The target is a putative bacterial pterin-4-alpha-carbinolamine dehydratase.

Target sequence: MQLTEEQINELLRGHPDWARNGDGIERTFEFGSFVAAFGFMSSVALISENLFHHPEWRNVYGTVQIRITDHDAGGISTNDLAWIERVDALL

Starting nanobody, numbered sequentially along the chain: QVQLVETGGGLVQAGGSLRLSCAASGSTSSIRRMGWFRQAPGKEREFVATITMIFGVLYYADSVKGRFTISRDNGKNMVYLQMHSLKPEDTAIYYCAASLTGISNRVEDMDYWGQGTQVTVSS

Predicted starting complex, target first:
Amino acid sequence: MQLTEEQINELLRGHPDWARNGDGIERTFEFGSFVAAFGFMSSVALISENLFHHPEWRNVYGTVQIRITDHDAGGISTNDLAWIERVDALL
Amino acid sequence: QVQLVETGGGLVQAGGSLRLSCAASGSTSSIRRMGWFRQAPGKEREFVATITMIFGVLYYADSVKGRFTISRDNGKNMVYLQMHSLKPEDTAIYYCAASLTGISNRVEDMDYWGQGTQVTVSS
């Protein structure tokens, strides 16, 4: 279910390391090693499959760039925020 | 329930290097983020660098990027701040801090603080 602008703002206040960009929410993660980055990505992959909601992402060495959006909803949805909450719990 | 003890402060010339250490004890498994803040005379305490405790996500203040490196040991009870290319404006009391929520790098979101260690950079 697509979120209203107020709902998006409130949830970003609760997850301040994530930022809105258009119809998605993005975050860049820096890690001290490739192994740490890959381990994180592997855990995110399991969360994503469990929720059946998958990010767009890019990894170069210790840098992981992630964007989440709900292509079926046409924008930021309750699925995106459930995914963000699970991913932030990893850190 | 968490105690933080800093070591490694001292006097160093501009351009020099220093390594700070923070030892955590007590209920350390509940810590989600640890790091370093600093307070110069007459200024408010400010964020320097933090690391998250499960996967080690790194954060740096813009003023220290490329010069300071935060790291932790595999046992996860020690956090380090390696400082290079030190400047007189880096002079401050450096505090180790820990957050149980890991939600932000803001001072008000830190739950535990060390006593601080003085770093003085002379020109």

All structures and binding effects described here are computed, and none has been measured.

The first variant makes two changes in the binder's CDR2, T52H and I54V. T52 rests against L91, the last residue of the target sequence, and hydrogen bonds to its backbone. I54 lies against target L90 and L91 and forms a backbone-to-backbone hydrogen bond with L91. With these changes, predicted binding comes out much weaker than for the parent sequence (the best design so far), so both are dropped. The variant has no reliable modelled pose. A histidine ring may crowd L91, or valine may cover too little of it, but the effects can't be separated.

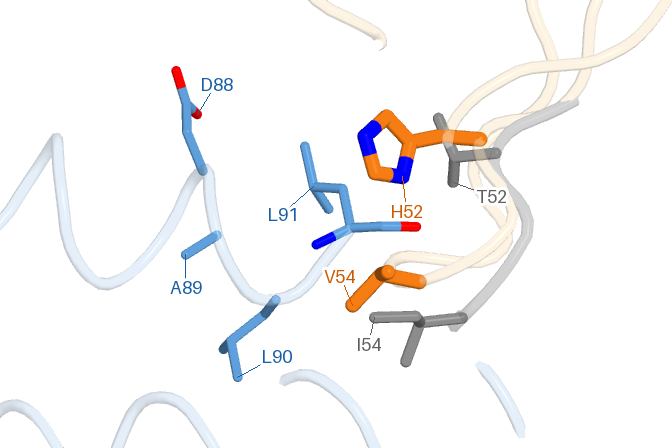
T52H and I54V laid onto the parent's pose near target D88, A89, L90 and L91, with old side chains gray, new ones orange and target residues blue. These views use one predicted model apiece and draw its polar contacts as dashes; the text counts only contacts that most of the models share.

Next come F55L and Y59W, also in CDR2. F55 sits against G39, F40, S43 and L90 on the target's helices, while Y59 leans on target D17 and hydrogen bonds to D17 and R27. Predicted binding by this variant trails that of the parent sequence, which stays in place. No dependable pose emerges. Leucine lacks the flat face of phenylalanine, and tryptophan adds bulk while removing a hydroxyl, so either could be responsible.

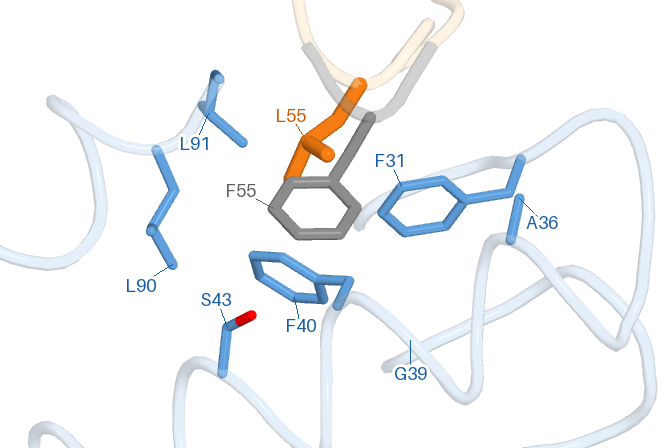
F55L beside target F31, A36, G39, F40, S43, L90 and L91.

I54L is then paired with L58E. I54 contacts the target's two terminal leucines. L58, in CDR2, lies over target E30 and F31, and its backbone hydrogen bonds to that of E30 in a strand. The pair sharply weakens predicted affinity and is discarded. The complex can't be modelled with confidence. A glutamate beside target E30 could plausibly be repelled, although the altered shape at position 54 may also contribute.

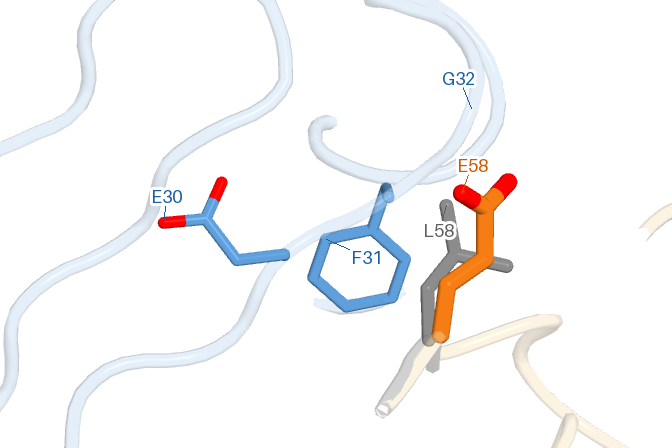
L58E laid onto the parent's pose beside target E30, F31 and G32.

In CDR3, I103L replaces an isoleucine that rests on P16 in a target loop. If this change were made, binding would probably be about the same, so I103 stays. The leucine touches P16 too, which suggests that either branching pattern provides enough nonpolar surface for the proline ring.

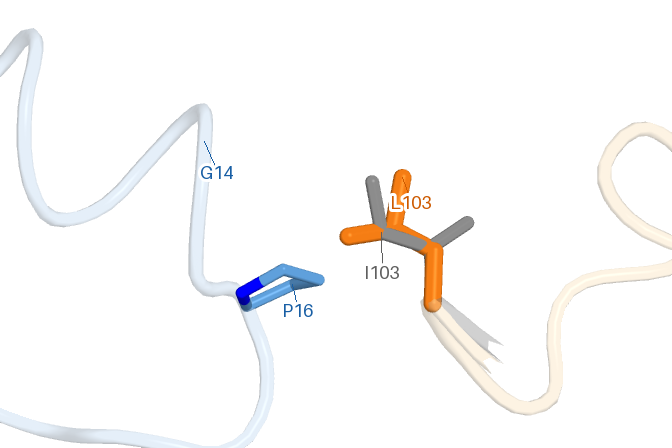
I103L near target G14 and P16.

Another variant combines R32Y with I54D. R32, in CDR1, hydrogen bonds to the backbone of target A89, next to where I54 meets L90 and L91. These changes are predicted to hurt binding badly, and neither is kept. There is no trustworthy pose to inspect. Aspartate would bring negative charge close to two leucines and the end of the target chain, and tyrosine may not reach the backbone as arginine does. Both explanations are inferences.

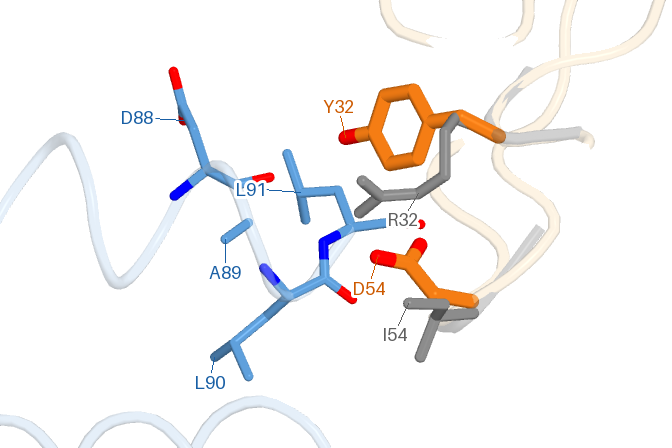
R32Y and I54D laid onto the parent's pose near target D88, A89, L90 and L91.

T101S trims a methyl group from a CDR3 residue that has no consistent contact with the target. With this change, the binder's modelled hold is essentially unchanged, and T101 is retained. Serine makes no lasting contact either, so the methyl group seems to matter little.

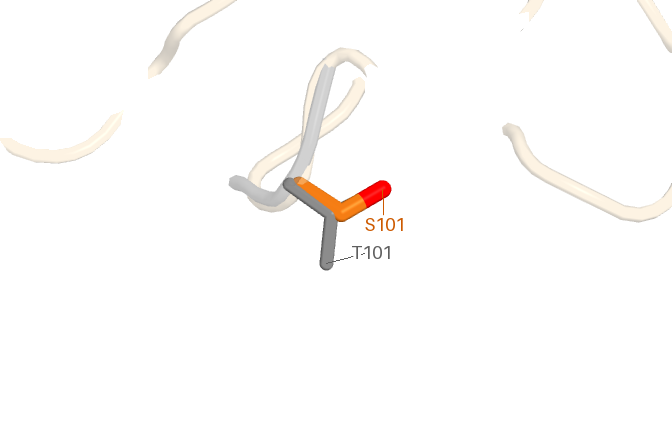
T101S, with no target residue close enough to be drawn.

R33H and V57F are tried together. R33, in CDR1, forms a salt bridge with target D17, though it also sits near the like charge of target R27. V57, in CDR2, nestles against target F29 and F31. Predicted binding comes out far weaker than for the parent sequence, which is kept. The variant finds no convincing pose. A mostly neutral histidine would likely give up the salt bridge, and phenylalanine may be too large for the valine's space.

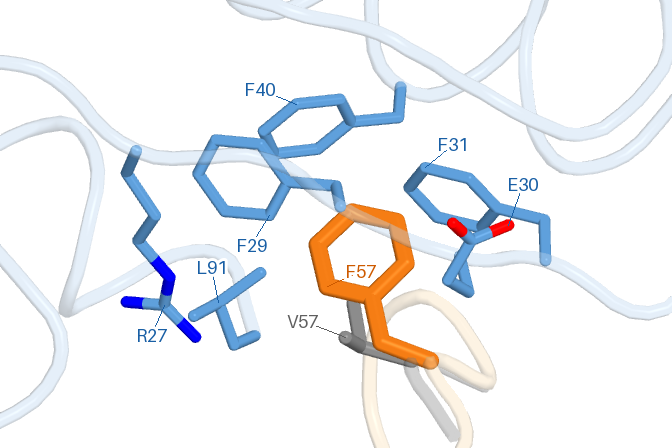
V57F laid onto the parent's pose among target R27, F29, E30, F31, F40 and L91.

M53R and I54R put two adjacent arginines into CDR2. Both original residues hydrogen bond backbone to backbone with target L91, and I54 also lies against L90 and L91. Predicted binding by this variant surpasses that of the parent sequence, and both changes are carried forward.

R53 only grazes L91, while R54 preserves the isoleucine's contacts, presumably using the nonpolar stem of its side chain. Binder F55 shifts from target L90 to F31, and binder S104 comes to rest on target P16. Positive charge may suit the end of the target chain, but no new salt bridge appears, and neither arginine can be credited alone.

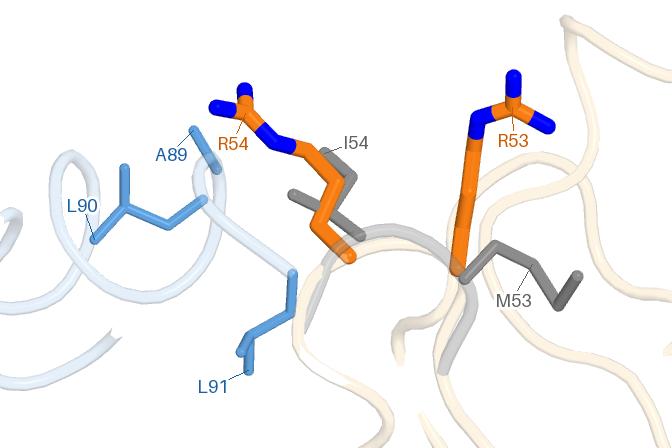
M53R and I54R near target A89, L90 and L91.

On this new parent, R32M replaces the CDR1 arginine that hydrogen bonds to the backbone of target A89. The change weakens predicted affinity, so R32 stays. Methionine merely brushes L91, and binder R54 picks up a hydrogen bond to A89 instead. That apparently doesn't compensate, suggesting that position 32 benefits from a side chain able to donate hydrogen bonds.

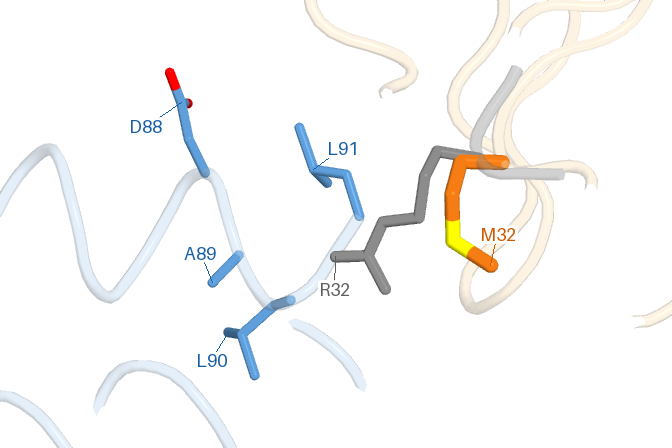
R32M near target D88, A89, L90 and L91.

G56N adds a side chain to a CDR2 glycine that only skims target E30, F31 and G32. If it were made, binding would probably be improved, and this variant becomes the parent sequence. N56 itself hardly touches E30 and F31, but its neighbors F55 and V57 both gain contact with target L91. The benefit may be indirect, perhaps through the shape of the loop, since the asparagine's own contacts don't explain it.

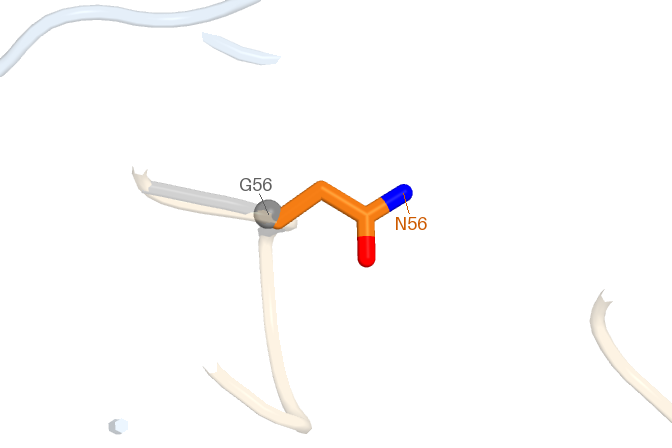
G56N, with no target residue close enough to be drawn.

F55I replaces the ring that now lies against target F31, G39, F40 and L91. This change is predicted to hurt binding and is not kept. Isoleucine still reaches F31, F40 and L91, and adds contact and a backbone hydrogen bond with L90, but it misses G39. Binder R32 and R54 gain hydrogen bonds to L91 and A89 respectively, while R54 loses those to L90 and L91. A branched side chain probably fits less well than a flat ring over the glycine, and it seems to unsettle its neighbor.

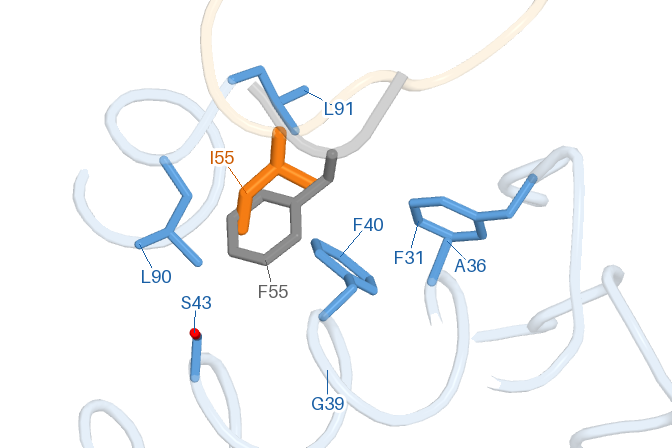
F55I among target F31, A36, G39, F40, S43, L90 and L91.

F55V and V57A shrink two side chains at once. F55 covers target F31, G39, F40 and L91, and V57 touches F29, F31 and L91. With these changes, the modelled hold loosens greatly, and the parent stands. V55 keeps only F31 and L91, and A57 only F31. Binder T52 and R53 gain hydrogen bonds to the L91 backbone, but R54 loses its bond to L90 and Y59 leaves D17. The likeliest cause is that much of the target's hydrophobic patch is left uncovered.

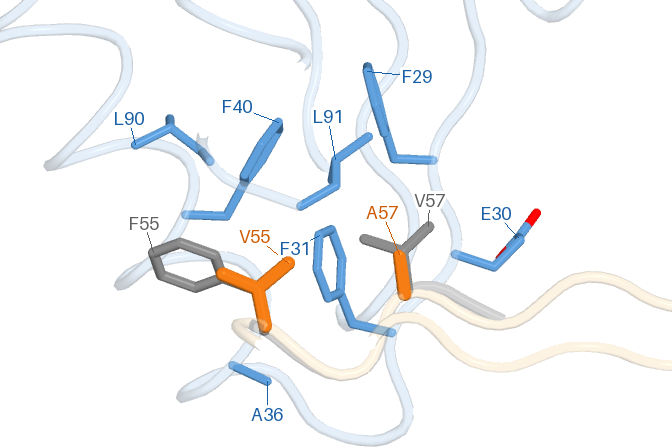
F55V and V57A near target F29, E30, F31, A36, F40, L90 and L91.

N56R and S104R each introduce an arginine. N56 has only glancing contact with target E30 and F31, and S104, in CDR3, sits against target P16. Predicted binding comes out much weaker than for the parent sequence, so both are dropped. No reliable pose is obtained. Target E30 and D17 are acidic and nearby, but the long side chains may not fit, or may add too much charge to an already arginine-rich surface.

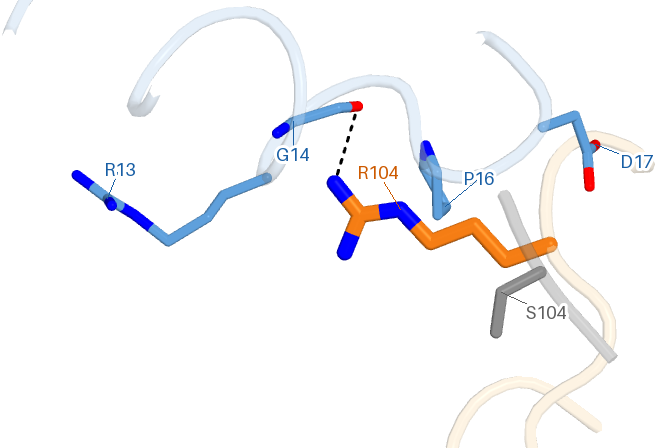
S104R near target R13, G14, P16 and D17.

F55G removes the side chain that contacts target F31, G39, F40 and L91. Predicted binding by this variant falls far behind that of the parent sequence, and F55 is retained. The model no longer settles on a credible pose. Because this is a single change, it points directly to F55 as an anchor, although glycine may also make the loop too flexible.

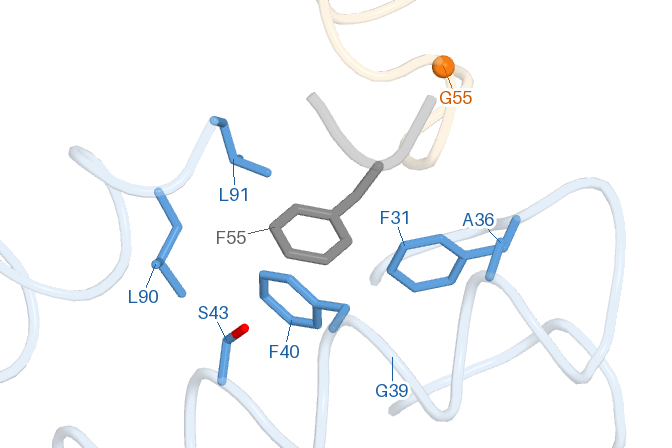
F55G laid onto the parent's pose near target F31, A36, G39, F40, S43, L90 and L91.

R54S is combined with V57I. R54 lies against target L90 and L91 and hydrogen bonds to both backbones, while V57 touches F29, F31 and L91. The pair greatly weakens predicted affinity and is set aside. S54 keeps the bond to L90 and touches L91, but loses the backbone pairing with L91. I57 additionally reaches F40. Binder T52 and F55 both leave L91, with F55 moving to L90, and R32 gains a bond to the L91 backbone. The larger isoleucine may displace its neighbors, or serine may support the loop poorly.

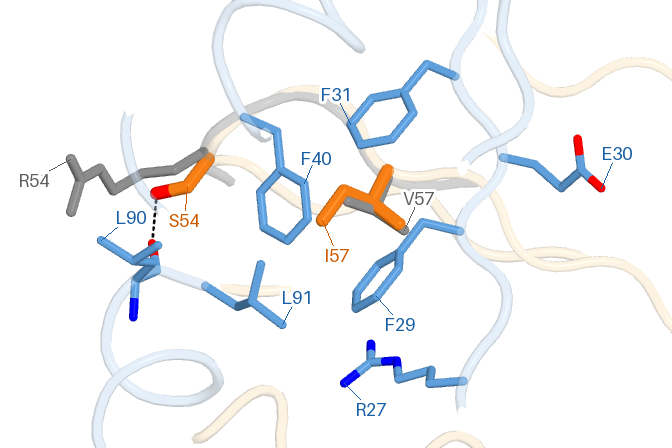
R54S and V57I near target R27, F29, E30, F31, F40, L90 and L91.

The next variant carries F55H and S104G. F55 spans target F31, G39, F40 and L91, and S104 rests on P16. If these changes were made, binding would probably be compromised, so the parent remains. H55 retains only F40 and L91, while the backbone of G104 hydrogen bonds to target D17. Binder Y59 loses D17, and R54 gains a bond to A89. Given the other results at position 55, the smaller, more polar ring is the likelier culprit, though this pair doesn't isolate it.

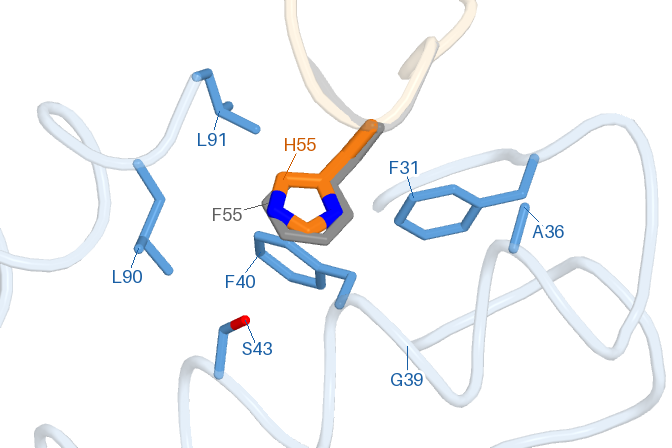
F55H among target F31, A36, G39, F40, S43, L90 and L91.

R54N shortens and neutralizes the residue that lies along target L90 and L91 and bonds to their backbones. The change is predicted to be roughly neutral for binding, and R54 stays. Asparagine preserves both hydrogen bonds and still touches L91, which suggests that these bonds matter more than positive charge here. Binder F55 and V57 lose contact with L91 at no evident cost, so those contacts alone are unlikely to explain the benefit of G56N.

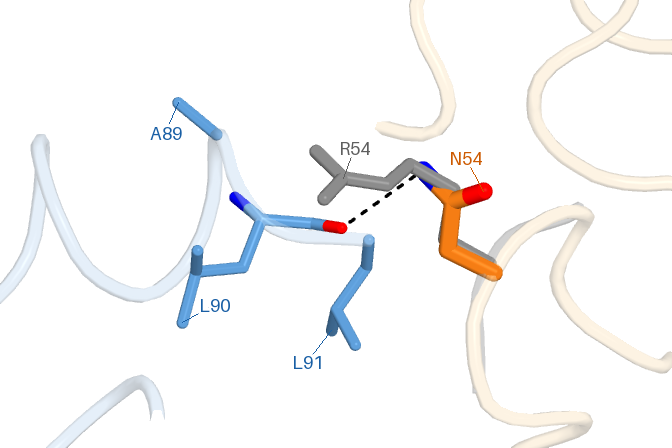
R54N near target A89, L90 and L91.

Y59S is paired with S104G. Y59 leans on target D17 and hydrogen bonds to D17 and R27, and S104 touches P16. With these changes, the predicted hold tightens, and both are carried forward. S59 has no steady target contact, the backbone of G104 hydrogen bonds to D17, and binder R32 gives up a bond to the backbone of target D88. Glycine may let CDR3 approach D17 more closely, with the smaller residue at position 59 making room. Neither change is tested alone, so the credit belongs to the pair.

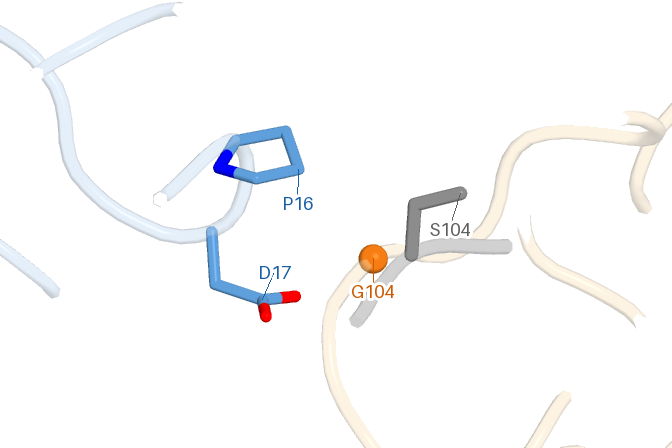
S104G beside target P16 and D17.

The best design overall carries M53R, I54R, G56N, Y59S and S104G. It has a confidently modelled interface and is predicted to bind much more strongly than the starting nanobody.

Final sequence: QVQLVETGGGLVQAGGSLRLSCAASGSTSSIRRMGWFRQAPGKEREFVATITRRFNVLSYADSVKGRFTISRDNGKNMVYLQMHSLKPEDTAIYYCAASLTGIGNRVEDMDYWGQGTQVTVSS

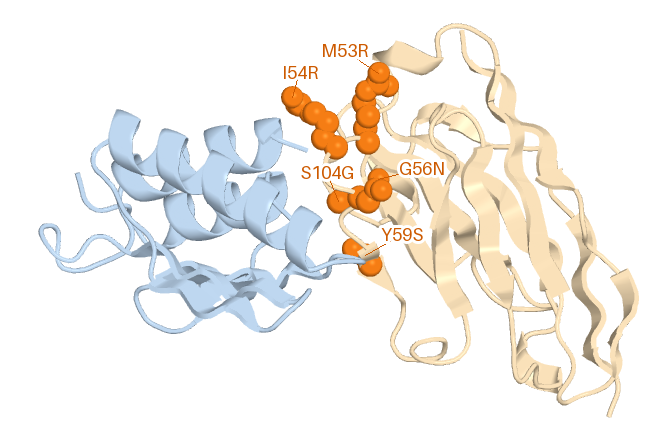
The final complex, with the target pale blue, the binder pale orange and the side chains that differ from the start shown as orange spheres.

For this target, the predictions favor a CDR2 that covers the hydrophobic patch formed by F29, F31, G39, F40 and L91. Phenylalanine is preferred at binder position 55, where every replacement appears in a weaker variant. Valine suits position 57, though smaller and larger residues are tested only alongside other changes. Position 54 should maintain hydrogen bonds to the backbones of target L90 and L91, as arginine and asparagine both do. T52 and L58 flank this core, contacting target L91 and E30 respectively, and asparagine is favored over glycine at position 56.

Around the edges, the predictions favor arginine at binder position 32 for the target's A89 backbone, and the best design keeps R33 for the salt bridge with D17. Isoleucine or leucine at position 103 serves for target P16, and small residues at 59 and 104 do well together. The clearest thing to avoid is shrinking F55. On the less certain evidence of paired changes, also avoid acidic residues at 54 or 58, bulky rings at 52 or 57, and arginines at 56 and 104.